Design review: a minibinder against a Suppressor of fused domain protein

The target is a Suppressor of fused domain protein from Micrococcaceae, and its sequence here may be one domain of the full protein. The site is broad, spanning helices, strands and loops with both hydrophobic and charged side chains.

Target sequence: MAHLVEHLEQYLGTIAVGWSKDADGHPQHAQVIRLVDGPIEGVTSYSTLGLSRYPLAVPGKASVRMELLIMVRSGHFERFVPSILQQLVDGVIHQGRAPLRGEVIGPWGPLDPDTGLEAFYFGIPVYQPKAFATCEDPEGPIVISWLMPLYPAEAGFVSTHGWPALEDLLAEHDPDLTDWRRPSLPVHTI

Starting binder, 65 residues: SMEEYFKEVNEESEDSLLGIIQAPAGASSSGSSSLFSHINFDKPPEEIEVEDEKTRELVVNGISQ

A model of the two together, with the target as the first chain:
């Protein structure tokens, strides 16, 4: 835990808030933390702490350790992010399988009343150096899995064309993925 | 840029940790909407503000209040 906290604060800023219980007061398997004053102006990071205590299967490979990350513009769409992460942690632990780069979950309808984003893509954290994506820890390395919000049409595009095609569009258009009001990628013209 | 980032990450060996956690290129759209079909947006959980080392330990270590 101390190595993970140091790693997160080195890259994401200072831990300002935490959550260990859900809205009904039930204890959670992992904490959620809010990190502020990081290197990206006007962006707040939310990370899990403790999902890495639960080995996650990768089909045909060794188990991995993982934590989940959401990044969002400060003061926008933050209200439900801790609850979203808590519910995702519960789902991942129950399944016992690591969510892999390229996988999509949802759509569930809007993630917040003021956005059309309805799903998440599991990615590698693109806004940090590559070294951030893995945390060295005495009990084994921990993957930082970044959750990119998607519009329903973008989720459908991944289903139809595969995740490398989505990442090709991301490389081409370089949208601000912390902006939960970002324009949709041009997935209809592909 | 994301292009430069993806080029760097995509040079990783398939045996590396980053290669291991990569889905197959043709991965089907997940029926994992069933895994997360119960996402609840009704109310936010109660937070603990970090104000000193004591509250920081509560947040980091997950000690219930």
């Amino acid at each position: 835990m101390a190595h993970l906290v140091e790693h997160l604060e080195q890259y994401l800023g200072t831990i300002a808030v935490g959550w260990s219980k859900d809205a009904d007061g039930h204890p959670q398997h992992a904490q959620v933390i809010r990190l502020v004053d990081g290197p990206i102006e006007g962006v707040t990071s939310y990370s899990t702490l403790g999902l890495s205590r639960y080995p996650l299967a990768v089909p045909g490979k060794a188990s991995v350790r993982m934590e989940l990350l959401i990044m969002v513009r400060s003061g926008h769409f933050e209200r439900f992010v801790p609850s979203i992460l808590q519910q995702l942690v519960d789902g991942v632990i129950h399944q016992g399988r690591a969510p892999l780069r390229g996988e999509v979950i949802g759509p569930w309808g809007p993630l917040d009343p003021d956005t059309g984003l309805e799903a998440f893509y599991f990615g590698i954290p693109v806004y940090q150096p590559k070294a951030f994506a893995t945390c060295e820890d005495p009990e084994g390395p921990i993957v930082i899995s970044w959750l990119m919000p998607l519009y329903p049409a973008e989720a459908g595009f991944v289903s139809t064309h595969g995740w490398p095609a989505l990442e090709d569009l991301l490389a081409e258009h370089d949208p601000d993925l912390t902006d939960w009001r970002r324009p949709s990628l041009p997935v209809h013209t592909i | 840029s994301m292009e430069e980032y993806f080029k760097e990450v995509n040079e990783e060996s398939e045996d590396s940790l980053l290669g291991i956690i990569q889905a197959p290129a043709g991965a089907s759209s997940s029926g994992s909407s069933s895994l997360f079909s119960h996402i609840n947006f009704d109310k936010p959980p109660e937070e603990i503000e970090v104000e000193d080392e004591k509250t920081r330990e509560l947040v980091v270590n997950g000690i219930s209040q």

All structures and binding outcomes here are computed, not measured. Each round applies a pair of changes to the binder that is the running best.

Round 1 makes Y5L and F41E. In the binder's first helix, Y5 lies against target I124, P125 and V126 and hydrogen-bonds to the P125 backbone, while loop residue F41 meets target I84 and L111. The result is a predicted loss. L5 keeps only target V126, and E41 hardly reaches the surface. Either losing the tyrosine or putting a charge near hydrophobic residues could be responsible.

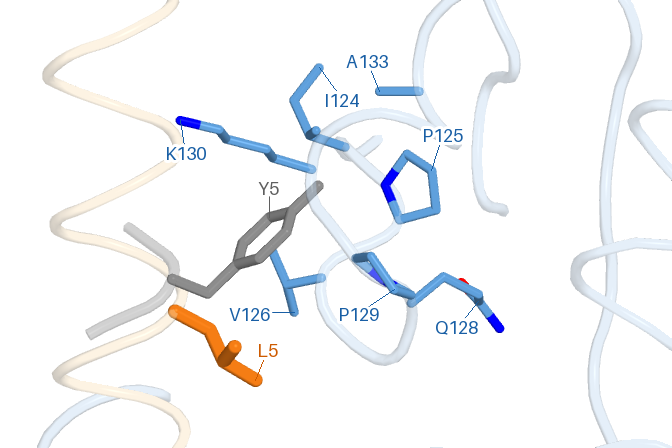
Y5L near target I124, P125 and V126, with the old side chain gray, the new one orange and target residues blue. Only one of the repeated predictions is pictured each time, with dashes for its possible hydrogen bonds; the text follows the consensus of the predictions, so the two can differ.

Round 2 tries F41L and K43Y. Binder F41 touches target I84 and L111, and K43 touches target A23 and forms a salt bridge with D24. The pair brings a predicted gain and becomes the running best. L41 sits against target F80, L111 and P113, while Y43 leans on and hydrogen-bonds to target R79. The loop may fit better this way, though neither change can be credited alone.

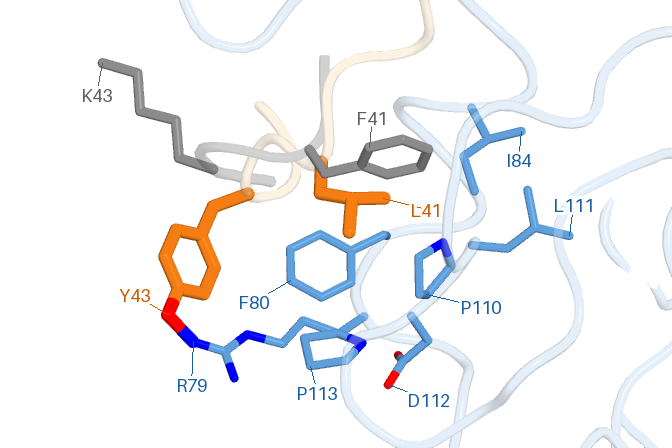
F41L and K43Y near target R79, F80, L111 and P113.

Round 3 introduces E49M and V50Y further along that loop. E49 grazes target A16 and V17, while V50 rests on target I15 and A16 and pairs its backbone with A16. A large predicted loss follows. Neither new residue holds a steady contact, and binder Y43 leaves target R79. Tyrosine is probably too bulky here to preserve the backbone pairing.

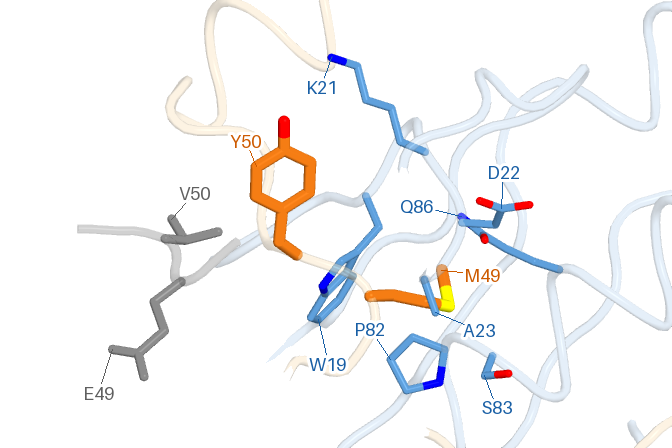
E49M and V50Y, with the old binder overlaid on the new pose and target W19, D22 and P82 drawn.

Round 4 places F6I and N10D in the first helix, where F6 contacts target V126, E167 and L170, and N10 hydrogen-bonds to target R101. This gives a predicted loss. D10 forms a salt bridge with target R101, but I6 reaches only target E167 and A171. The new charge pair may not compensate for the ring's hydrophobic coverage.

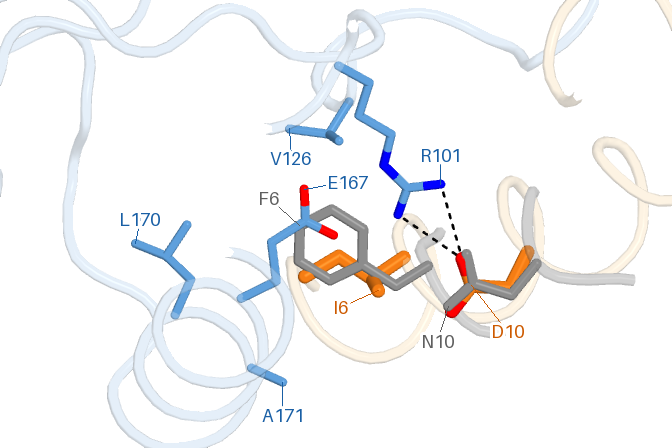
F6I and N10D beside target R101, V126, E167 and L170.

Round 5 combines L17P and V60I. In the second helix, L17 touches target T134, P141 and V143; in the fourth, V60 touches target V5. With a predicted gain, both are carried forward. P17 retains target T134 and P141, and I60 adds target L49. Isoleucine's extra carbon may fill hydrophobic space, or proline may help position its helix.

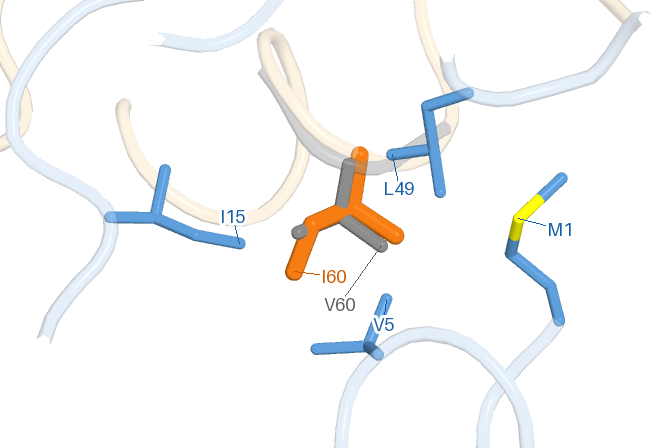
V60I among target M1, V5, I15 and L49.

Round 6 makes Y43K and P45L in the loop, where Y43 now rests on target R79 and P45 on target D22 and A23. The outcome is a predicted loss. K43 moves to target A23, L45 adds target W19, P82, S83 and Q86, and binder L41 loses target L111. Disturbing the preceding stretch of loop may outweigh the leucine's wider reach.

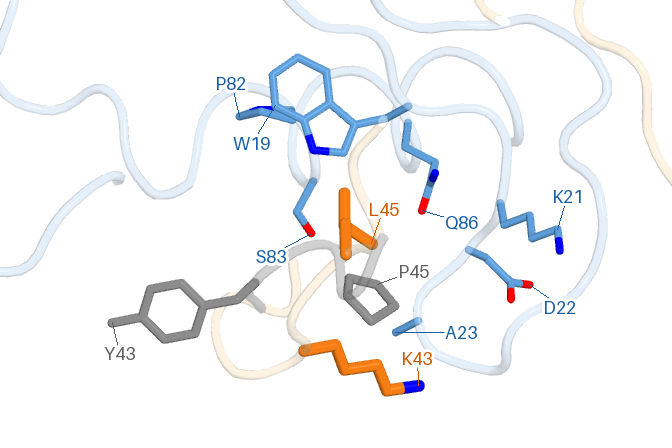
Y43K and P45L near target W19, A23, P82 and Q86.

Round 7 tests D42M and Y43M, replacing loop residues that touch target A23 and R79, respectively. Predicted binding is about the same, so the running best stands. Each methionine keeps its predecessor's partner, suggesting that neither the charge nor the ring is essential.

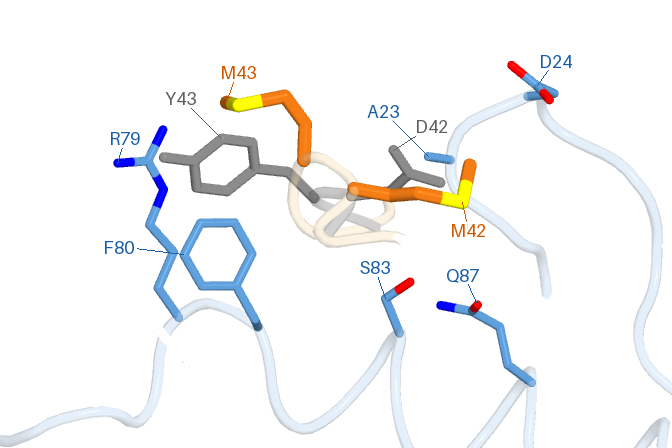
D42M and Y43M beside target A23, D24 and R79.

Round 8 brings E47Q and E49T. Binder E47 lies along target V17 and W19, while E49 skims target A16 and V17. The prediction hardly moves, and neither change is kept. Q47 holds the same partners and T49 brushes target A16, so these negative charges appear dispensable.

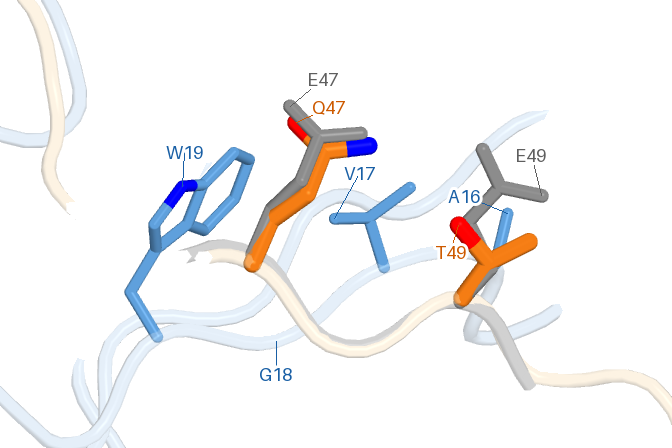
E47Q and E49T along target A16, V17, G18 and W19.

Round 9 pairs P44Y with I48N. P44 nestles against target W19, P82 and S83, and I48 shares a backbone hydrogen bond with target G18. The design shows a predicted loss. Y44 shifts to target R79 and F80, hydrogen-bonding to R79. N48 keeps the backbone bond, but binder V59 loses target G18. Isoleucine may have supported local packing that polar asparagine cannot.

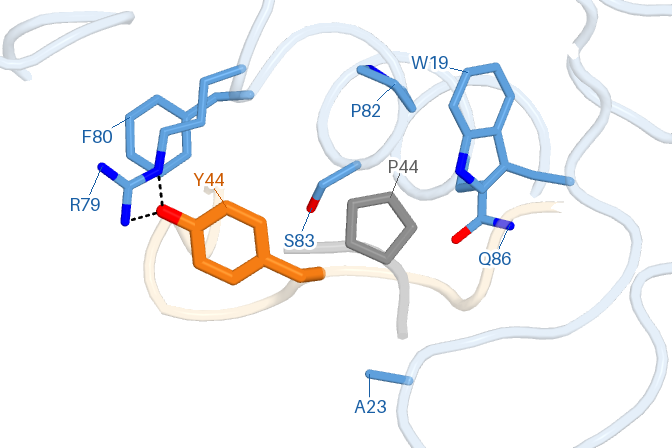
P44Y near target W19, R79, F80 and P82.

Round 10 makes P44I and E46D. P44 again starts against target W19, P82 and S83, and E46 forms a salt bridge with target K21. Predicted binding is level, leaving the running best in place. I44 moves to target R79 and F80, and D46 gives up the bridge. Since Y44 shifted similarly, round 9's loss may owe more to I48N or to tyrosine's size than to removing proline.

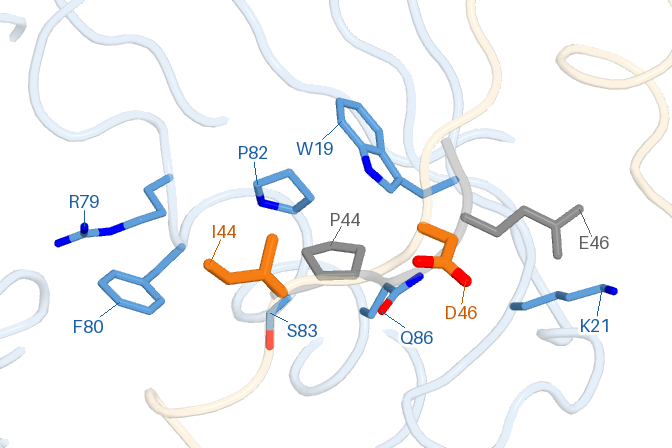
P44I and E46D with target W19, K21, R79 and F80.

Round 11 tries V9Q and S30I. V9, in the first helix, contacts target I124 and K130; S30, in the third, only grazes target V104. A predicted loss results. Q9 touches target R101 and I124, binder Y5 loses its hydrogen bond to target P125, and I30 remains peripheral. The longer, polar glutamine plausibly unsettles the first helix.

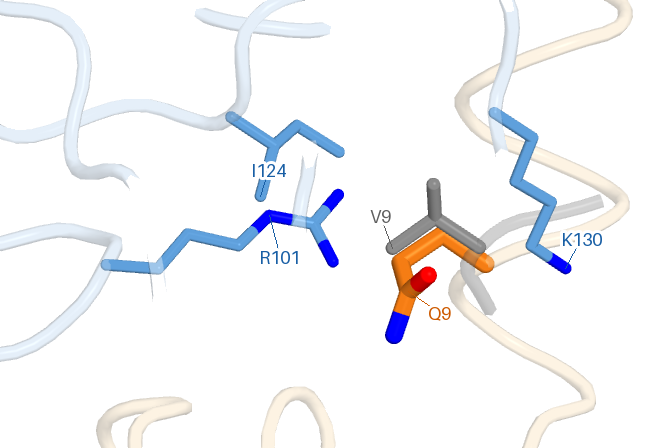
V9Q beside target R101, I124 and K130.

Round 12 puts L18M and I20F in the second helix. L18 touches target A133, and I20 fits against target V58, K61 and V64. Together they produce a predicted loss. M18 keeps target A133 and adds K130, whereas F20 finds no stable partner. The rigid ring probably fits poorly where branched isoleucine sat.

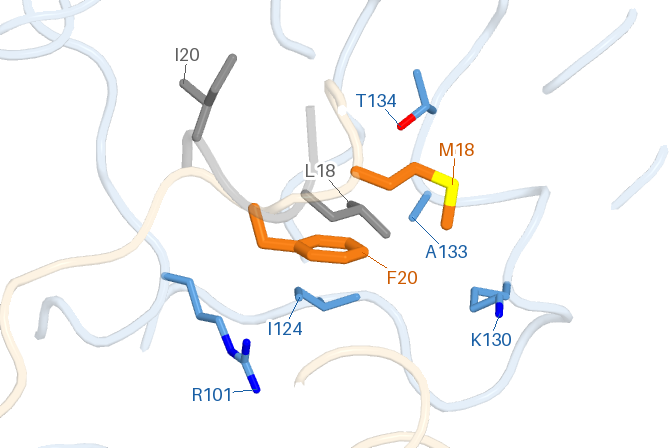
L18M and I20F, with the old binder overlaid on the new pose and target K130, A133 and T134 drawn.

Round 13 combines L18R and N40T. L18 rests on target A133, and the backbone of loop residue N40 hydrogen-bonds to target Q87. This is a predicted loss. T40 preserves that bond, but R18 has no lasting contact and binder P17 loses target T134 and P141. A long, charged side chain seems to displace the second helix.

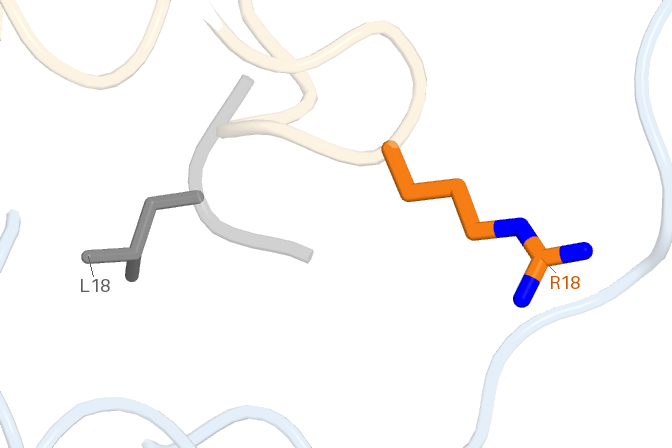
L18R, with the old binder overlaid on the new pose and no target residue close enough to draw.

Round 14 introduces E46I and V59Y. E46 forms its salt bridge with target K21, while V59, in the fourth helix, touches target G18 and hydrogen-bonds through its backbone to target Q31. The predicted loss is large. I46 meets target A23, and Y59 contacts target G18, Q31 and I33 and bonds to the W19 and V32 backbones. These contacts do not explain the result. The bridge was expendable in round 10, so strain from the larger tyrosine is one possibility.

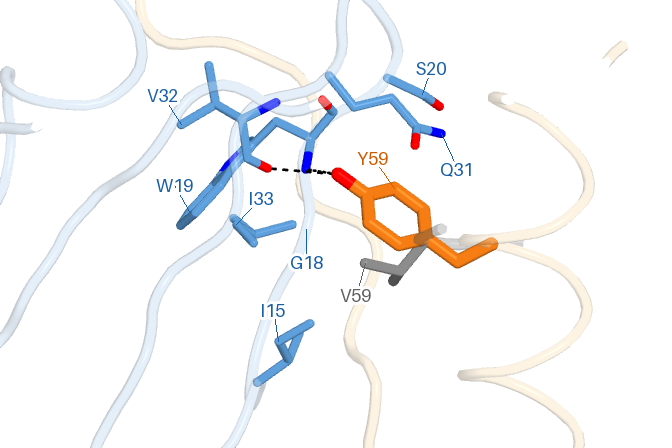
V59Y among target G18, W19, Q31, V32 and I33.

Round 15 tests D42K and S64G. D42 touches target A23, and S64, near the binder's end, skims target R53. There is no clear predicted gain or loss, and the pair is set aside. K42 keeps target A23 and adds a backbone bond to target S83, while G64 has no steady contact. Binder position 42 appears to accept either charge.

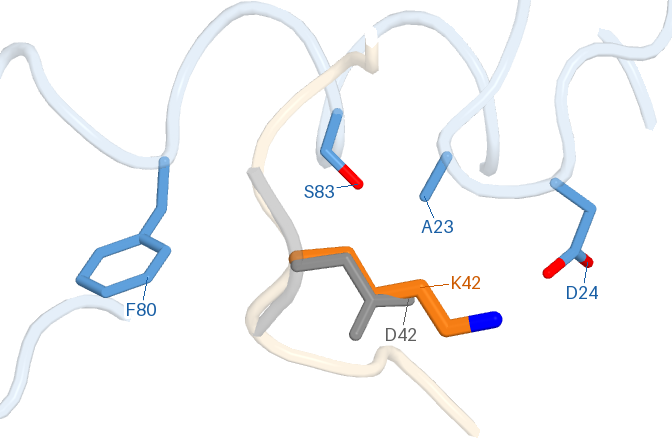
D42K near target A23, D24, F80 and S83.

Round 16 makes G19K and P45L. G19, in the second helix, brushes target K61, and P45 lies against target D22 and A23. A predicted gain makes this the running best. K19 stays marginal, L45 spreads across target W19, D22, Q28, P82, S83 and Q86, and binder Y43 gains a hydrogen bond to target Q28. Leucine's coverage may help, but it accompanied a loss in round 6, so any benefit may depend on binder position 43. Lysine could also stabilize the helix better than glycine.

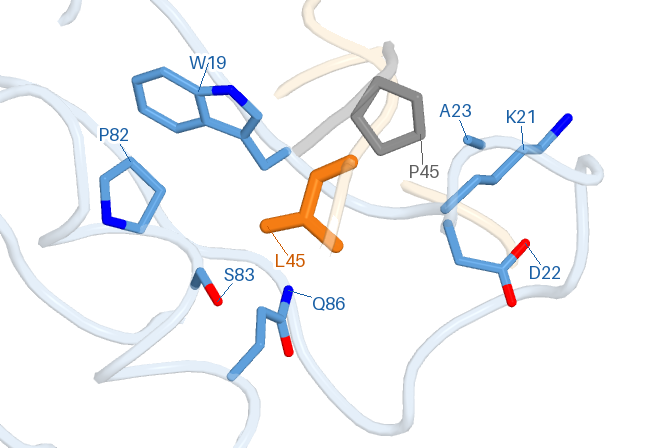
P45L among target W19, D22, P82, S83 and Q86.

Round 17 tries E12W and L41F. Loop residue E12 forms a salt bridge with target K130, and L41 contacts target F80, I84 and L111. The pair comes out as a predicted loss. W12 lies against target I124, P129 and K130, and F41 adds target W108, but the salt bridge and binder Y5's bond to target P125 disappear. Tryptophan may crowd the first helix, and a preference for L41 would also fit round 2.

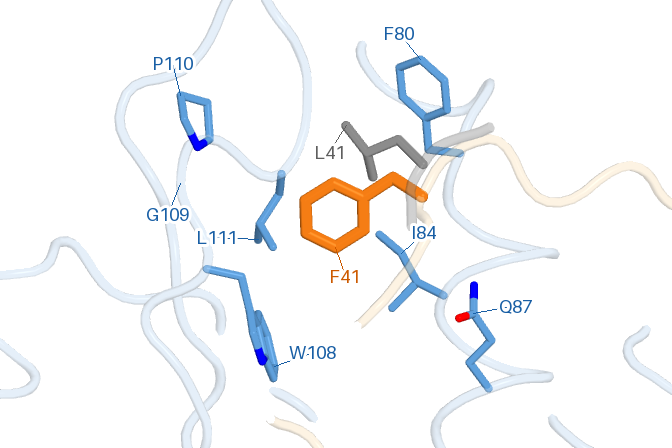
L41F beside target F80, I84, W108 and L111.

Round 18 makes the loop changes P24Y and E47V. The P24 backbone hydrogen-bonds to target W163, and E47 lies along target V17 and W19. The result is a predicted loss. Y24 keeps the bond, V47 retains only target W19, and binder Y43 loses target Q28, S83 and Q87. Since glutamine was tolerated at binder position 47, length may matter more than charge there, though losing proline's rigidity could also contribute.

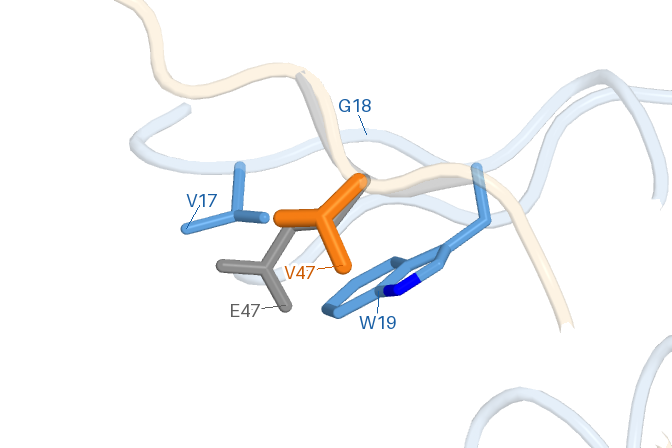
E47V beside target V17, G18 and W19.

The best design overall comes from round 16. It carries L17P, G19K, F41L, K43Y, P45L and V60I, with a large predicted gain over the start and a confidently modelled interface.

Final sequence: SMEEYFKEVNEESEDSPLKIIQAPAGASSSGSSSLFSHINLDYPLEEIEVEDEKTRELVINGISQ

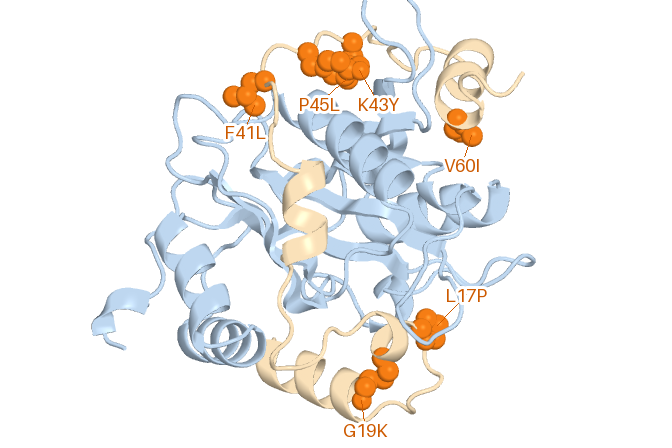
The whole final complex, with the target pale blue, the binder pale orange and side chains that differ from the start as orange spheres.

The predictions favor a binder that combines hydrophobic contacts with backbone hydrogen bonds across this broad site, although paired changes leave each position's role an inference. Around target I124 to K130 and E167 to A171, they favor aromatic Y5 and F6, compact V9 and acidic E12 on the binder. Its second helix suits aliphatic L18 and I20 and accommodates P17. Binder I21 and A23 pair with the backbone of target R101, and binder F36 sits against target L88, V92 and I105, but these positions remain untested.

In the binder's long loop, the favored combination is L41, Y43 and L45, with glutamate or glutamine at 47, while 42 is permissive. Binder I48 and V50 hold the backbone against target G18 and A16, with compact hydrophobic V59 and I60 alongside. The predictions argue against large rings at binder positions 20 and especially 50 and 59, and against charges at 18 and 41. They favor side chains that fit without displacing their neighbors over those that simply touch more of the target.